# A minibinder on the helical face of an IS110-like transposase domain

The surface in this study is a mostly helical face of the Transposase IS110-like N-terminal domain-containing protein from Thermodesulfobacteriota. Exposed nonpolar side chains lie among charged ones, with loops at the margins, and a 70-residue minibinder covers them. Every structure and verdict on binding here comes from computation rather than experiment.

Target: MKCHLANHTIGVDLGDKQNVVCVLDWNGDIATTFKVTNTKTAMRKRFAAYSGAFVAIEAGTHSAWISRLLKELGCAVVVGNPRKLRCIWQEPIKTDFRDAEMLARVAKMDPKLLRPIEHRSADAQARLAILQARDALVKSRTSLINHVRGTVKCAGERLPKCSAASFHKKAPEHIPSELKAALLPLIEQIANFTEGIKKYEHEVMIVITQN

Starting binder: SEEEEEEKFEKEVYKVVEDYLKKKKKRKEDDDDLEDDKEEAFNKLSDLMFKYGIDPGTEAFNKAMKILKQ

Structure prediction before any mutation:
Amino acid sequence: MKCHLANHTIGVDLGDKQNVVCVLDWNGDIATTFKVTNTKTAMRKRFAAYSGAFVAIEAGTHSAWISRLLKELGCAVVVGNPRKLRCIWQEPIKTDFRDAEMLARVAKMDPKLLRPIEHRSADAQARLAILQARDALVKSRTSLINHVRGTVKCAGERLPKCSAASFHKKAPEHIPSELKAALLPLIEQIANFTEGIKKYEHEVMIVITQN
Amino acid sequence: SEEEEEEKFEKEVYKVVEDYLKKKKKRKEDDDDLEDDKEEAFNKLSDLMFKYGIDPGTEAFNKAMKILKQ
């Protein structure tokens, strides 16, 4: 009965600039093959007509955002690693669509053979991205502080101990006069990084409050 | 196992929170060292998220962040 089967099963072989697609109909025949530019706009436009389709893609750099996009369009999506299956799926004549067809056929037969993985939700990925950005600022600030302290030390002086977060407030009055031109602009950037770190901490709190 | 990793993560998160609360109890309200303790605790919690690869929306992580905000 047609209503109990996926209407179409689609394999998408992901590339850096272009994706290669094979569409199988309900009967397992190739309905169409095509290439599509690997951008959100092109993928959304091309897959808008396939709501309800079952789509298989290989895990990789782009699979997380493509999986989310296809689910948003109403597709069911499996993300897998078909590398072991390529040893079995050997064709005497290589075509651009071979891997896309393999993905589609395996997904239609038994998606478990693709060894499916789960990608982070969009919300989890966005929260992680905020934490990663904050971490980058923290490390950069430490590098700049170490440079300022090292420069002062090479001149035979030492800045008083203070926290990284207070460095921009406490260090300037202790910079030797001959080093002020070299170091005060860096201390200004350290202040900007401290403010940015606080902004990211605030962003984390907003996201946590929203769930 | 995944369950063992989550249990280890939660134990380490609670230790970071416990250490922070001990330091907070010893400090005056407007102490610059308190803000440094908050940032240090935040850094430790962030590092744990990276170390274990756990989603940053876990209940333990969210609860810890709310305590640091106070």

Residues numbered up to 70 are the binder's, and higher numbers are the target's. The binder meets the target through its second and third helices and the loop between them. Each step modifies the best design so far and is compared with it.

## Step 1. Positions 39 and 50

Changing E to D at position 39 and F to L at position 50 is expected to hurt. Originally, E39 forms a salt bridge with R141, while F50 lies against L128, L131, Q132 and D135. The variant cannot be placed reliably. Both replacements keep the chemical class but are smaller, so lost reach is a plausible cause.

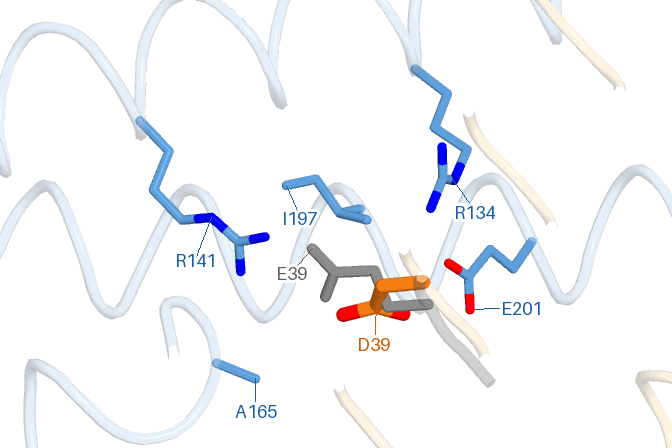
E to D at position 39 near R141 and E201, with the old side chain gray, the new one orange and target residues blue. Dashes in these pictures mark polar contacts in a single prediction; the discussion ignores those that don't recur across predictions.

## Step 2. Positions 39, 49 and 69

E to R at position 39, M to L at position 49 and K to G at position 69 are together expected to hurt badly. No dependable complex emerges. Arginine would put a positive charge beside R141, and glycine removes the side chain that rests on M205; either could matter. M49 only grazes L131 beforehand.

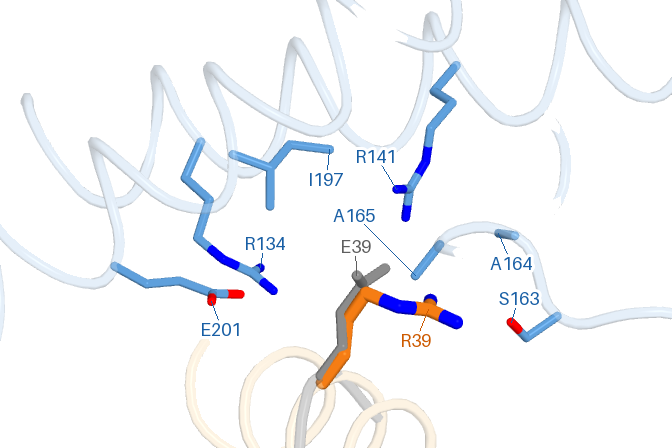
E to R at position 39, with R134, R141 and E201.

## Step 3. Positions 43, 50 and 69

With N to F at position 43, F to T at position 50 and K to R at position 69, the expected effect is harmful. The binder's placement is again uncertain. Phenylalanine cannot reproduce the hydrogen bond from N43 to R134, and threonine offers L131 less nonpolar surface, whereas arginine keeps the charge near M205. The starting design remains the best so far.

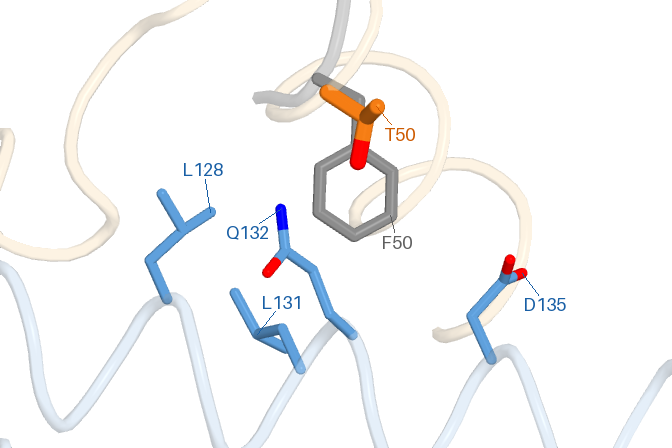
F to T at position 50, with L128, L131, Q132 and D135.

## Step 4. Positions 47 and 50

D to R at position 47 with F to I at position 50 is expected to help, and both changes are kept. D47 sits close to the equally negative D135, whereas R47 forms a salt bridge with it. I50 retains L131 and Q132 but gives up L128 and D135. Elsewhere, D55 switches its salt bridge from R120 to R127, and F42 leaves L131. Turning repulsion into attraction is the likeliest benefit, though neither change is tested alone.

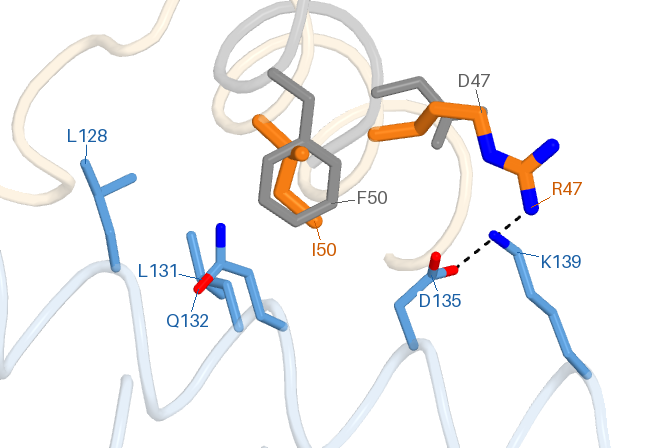
F to I at position 50 and D to R at position 47, with L131, Q132 and D135.

## Step 5. Position 42

A single change, F to W at position 42, is expected to help and is carried forward. On the second helix, both rings lie against R134, E201 and V204. The larger indole probably covers valine and the aliphatic stems of the charged residues more fully. E35 also gains a hydrogen bond to S163 and contact with A165.

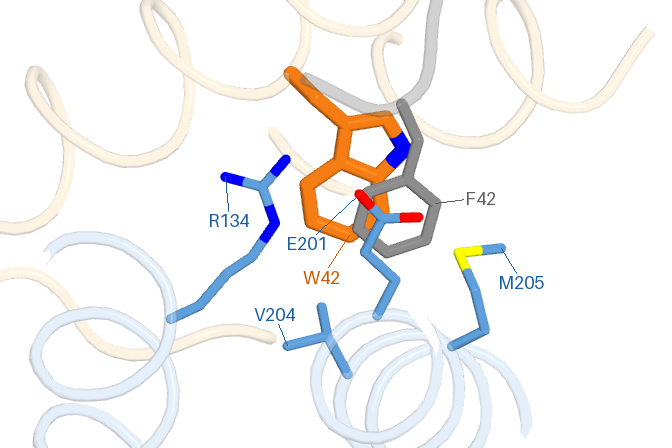
F to W at position 42, with R134, E201, V204 and M205.

## Step 6. Positions 5 and 65

Replacing E with Q at position 5 and M with Q at position 65 is expected to hurt. Position 5, on the first helix, has no lasting target contact in either form. M65 rests on I208, while Q65 meets M205 instead; a polar amide may suit this nonpolar patch less well. E35 loses its new contacts, and D55 leaves A124.

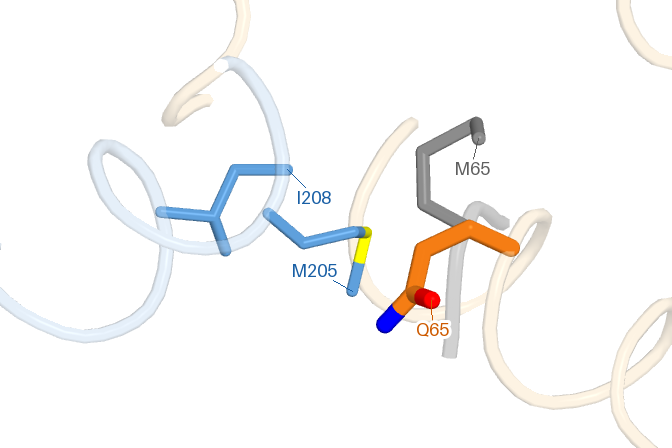
M to Q at position 65, with M205 and I208.

## Step 7. Positions 49 and 54

M to Q at position 49 and I to A at position 54 are expected to help, giving a new best design so far. Q49 touches L131 as methionine does, and loop position 54 stays marginal, skimming L128 and now R120. F61 gains L131 and K66 gains I208, while D55 loses A124 and R127 and P56 loses L131. The smaller loop residue may let the third helix settle differently, but the contacts give no clear explanation.

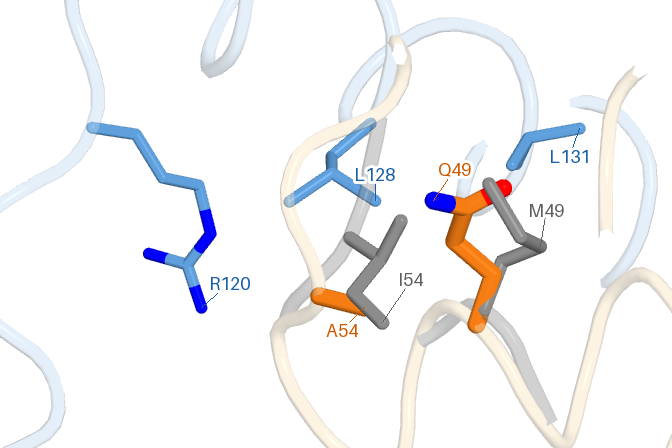
M to Q at position 49 and I to A at position 54, with R120, L128 and L131.

## Step 8. Position 56

P to D at position 56 is expected to make little difference and is not adopted. Proline leans on A124 from the loop, and aspartate finds no persistent partner. That contact appears dispensable.

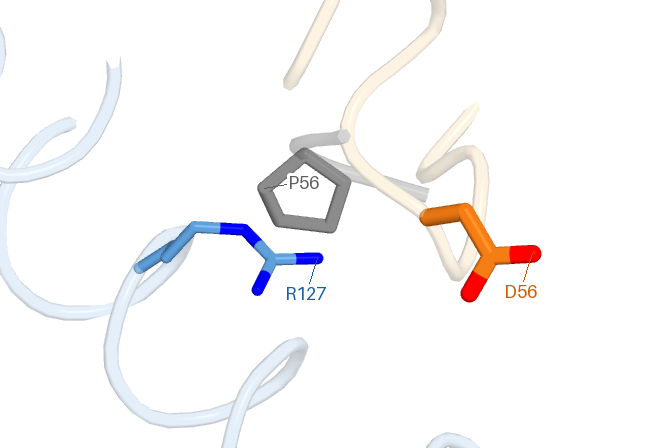
P to D at position 56 near R127, with the old binder laid onto the new pose.

## Step 9. Positions 32 and 61

The pairing of D to E at position 32 and F to V at position 61 is expected to hurt. D32 makes a salt bridge with K170, which the longer E32 only brushes. Valine loses the ring's contact with L131. Both losses may count, and they apparently outweigh any relief from E39 no longer lying close to the negative E201.

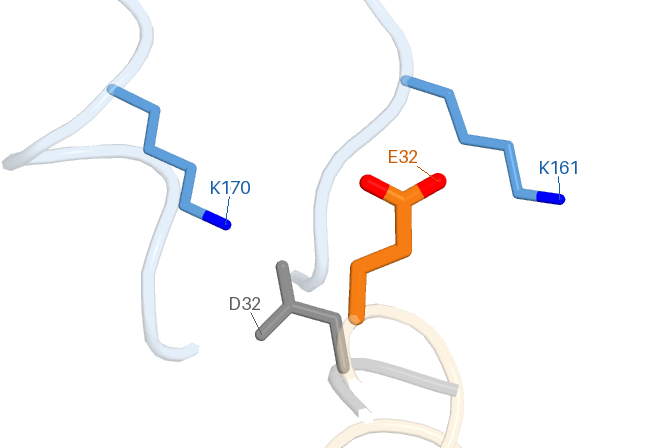
D to E at position 32, with K161 and K170.

## Step 10. Positions 39, 43 and 66

E to K at position 39, N to L at position 43 and K to F at position 66 are expected to hurt severely. The prediction yields no trustworthy arrangement, leaving the fate of position 66 against I208 unknown. Lysine would probably repel R141, and leucine cannot hydrogen-bond to R134, so the partners of both arginines are removed together.

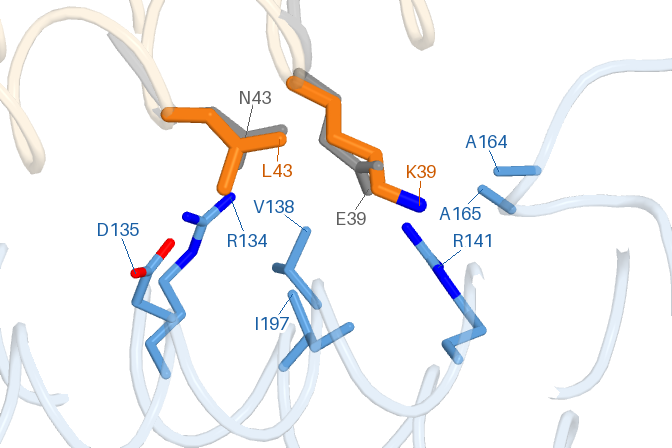
E to K at position 39 and N to L at position 43 near R134 and R141, with the variant laid onto the earlier design's pose.

## Step 11. Position 53

On its own, G to L at position 53 is expected to hurt. The glycine backbone hydrogen-bonds to R120; leucine loses that bond and makes only glancing contact with R120 and L128. Glycine can adopt backbone angles unfavorable to other residues, which this loop may need.

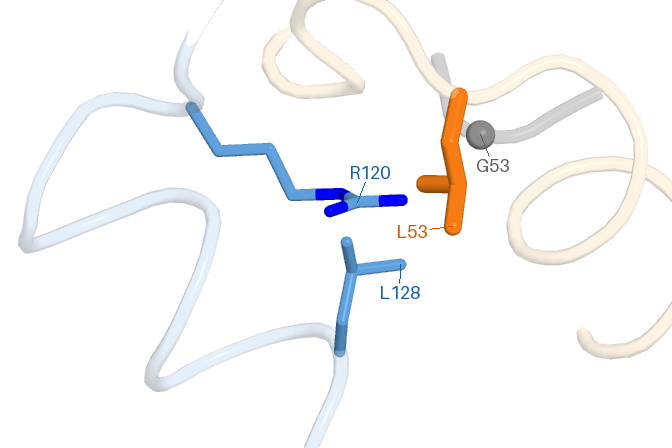
G to L at position 53, with R120 and L128.

## Step 12. Positions 36 and 43

D to H at position 36, combined with N to A at position 43, is expected to hurt. D36 lies against S163 and hydrogen-bonds to the backbone of A164, a typical role for a short carboxylate near the start of a helix. H36 scarcely reaches S163, and A43 cannot bond to R134. D32 takes over from E35 in bonding to S163, and R47 fits less closely against D135. The lost hydrogen bonds probably contribute.

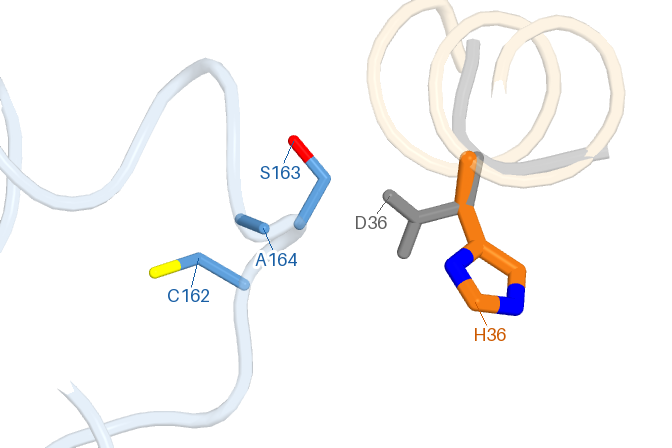
D to H at position 36, with C162, S163 and A164.

## Step 13. Positions 46 and 69

S to Y at position 46 and K to I at position 69 are expected to hurt considerably. Serine hardly meets L131 and R134, while tyrosine presses against L131, Q132 and D135. Position 69 keeps M205. Although P56 regains L131, Q49 loses it, R47 loses its snug fit against D135, and E35 its bond to S163. The added ring seems to crowd out its neighbors.

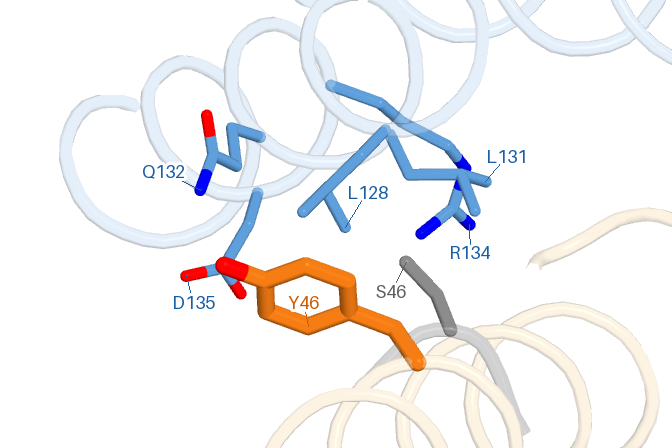
S to Y at position 46, with L131, Q132, R134 and D135.

## Step 14. Positions 32 and 39

From D to L at position 32 and E to N at position 39, the expectation is substantial harm. The salt bridges to K170 and R141 vanish, and neither neutral replacement holds a target contact. E35 and D36 also lose their hydrogen bonds, while I50 gains D135. The acidic residues thus appear to secure this end of the helix jointly.

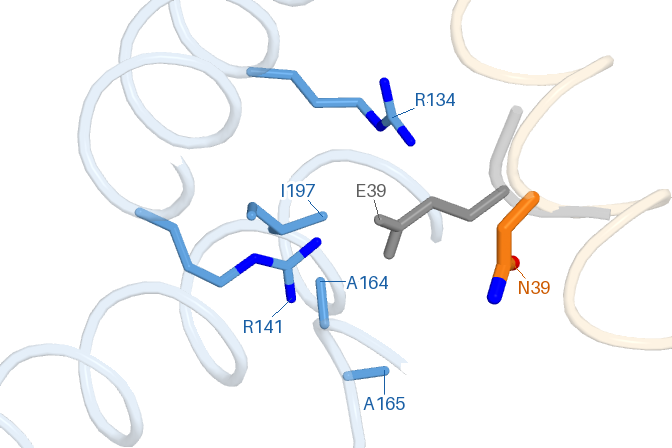
E to N at position 39, with R134, R141 and A165.

## Step 15. Positions 33, 43 and 61

D to T at position 33, N to H at position 43 and F to Y at position 61 are expected to hurt greatly. T33 comes closer to K161, but H43 bonds to D135 instead of R134, and Y61 keeps only a light touch on L131 and I208. I50 leaves L131, R47 loosens against D135, and the S163 bond passes from E35 to D32. Poorer coverage of L131 and competition for D135 are possible causes.

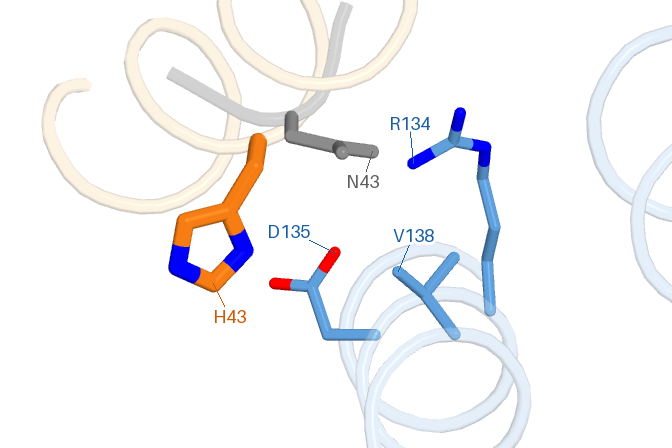
N to H at position 43, with R134, D135 and V138.

## Step 16. Positions 55 and 69

D to E at position 55 with K to R at position 69 is expected to neither help nor hurt, so neither is retained. Unlike the unengaged D55, E55 hydrogen-bonds to S121 and touches A124. R69 keeps M205. The extra loop contacts may be too exposed to add much.

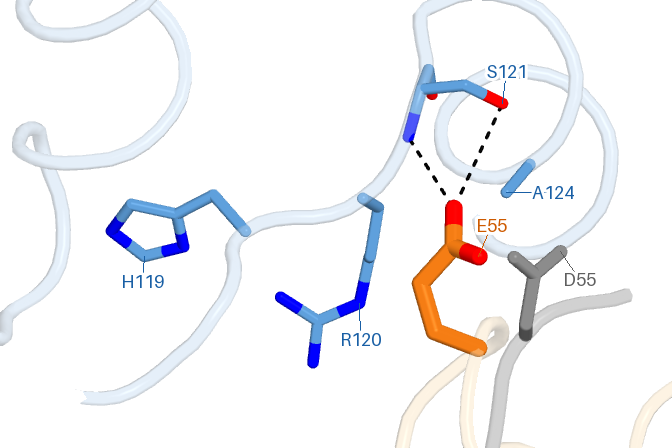
D to E at position 55, with R120, S121 and A124.

## Step 17. Positions 31, 66 and 69

D to E at position 31, K to M at position 66 and K to N at position 69 are expected to help, and all are kept. Position 31 remains clear of the target. M66 and N69 preserve the lysines' contacts with I208 and M205, and D55 recovers its salt bridge with R127. Shedding positive charge beside this nonpolar patch may be the benefit, but the changes cannot be separated.

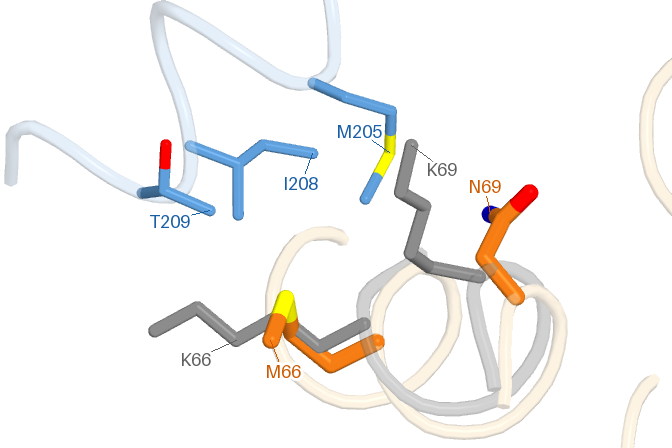
K to M at position 66 and K to N at position 69, with M205, I208 and T209.

## What the target wants from a binder

The best design overall comes from step 17. It is predicted to bind far better than the start, with a confidently modelled interface.

Final binder: SEEEEEEKFEKEVYKVVEDYLKKKKKRKEDEDDLEDDKEEAWNKLSRLQIKYGADPGTEAFNKAMMILNQ

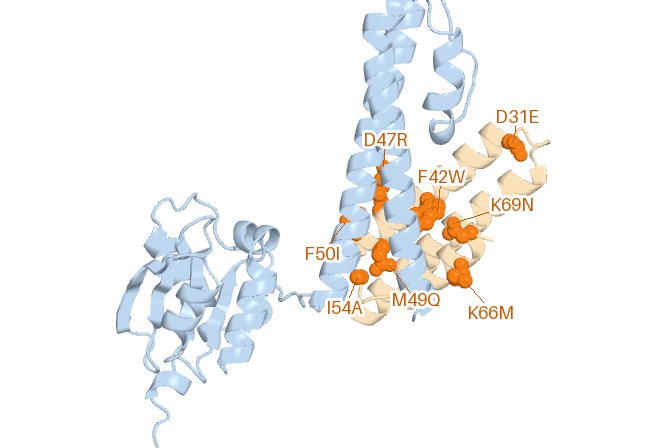
The final complex, with the target pale blue, the binder pale orange and side chains that differ from the start as orange spheres.

The predictions favor a second helix that matches the target's polar groups: D32 for K170, E39 for R141, R47 for D135, N43 for R134, and E35 and D36 for S163 and A164. Every variant altering position 39 or 43 fares worse, although always alongside other changes.

They also favor tryptophan at position 42 against R134, E201 and V204, the only gain traced to a single change. I50 and F61 cover L131, while F61, M65 and M66 give I208 nonpolar company and the uncharged N69 meets M205. In the loop, G53 is preferred to leucine, whereas positions 55 and 56 tolerate the substitutions tried.

The features to avoid, on these predictions, are an acid facing D135, a positive charge facing R141, loss of the acidic anchors, and bulk at position 46 or 53. Added contact appears worthwhile only when it leaves the neighboring interactions intact.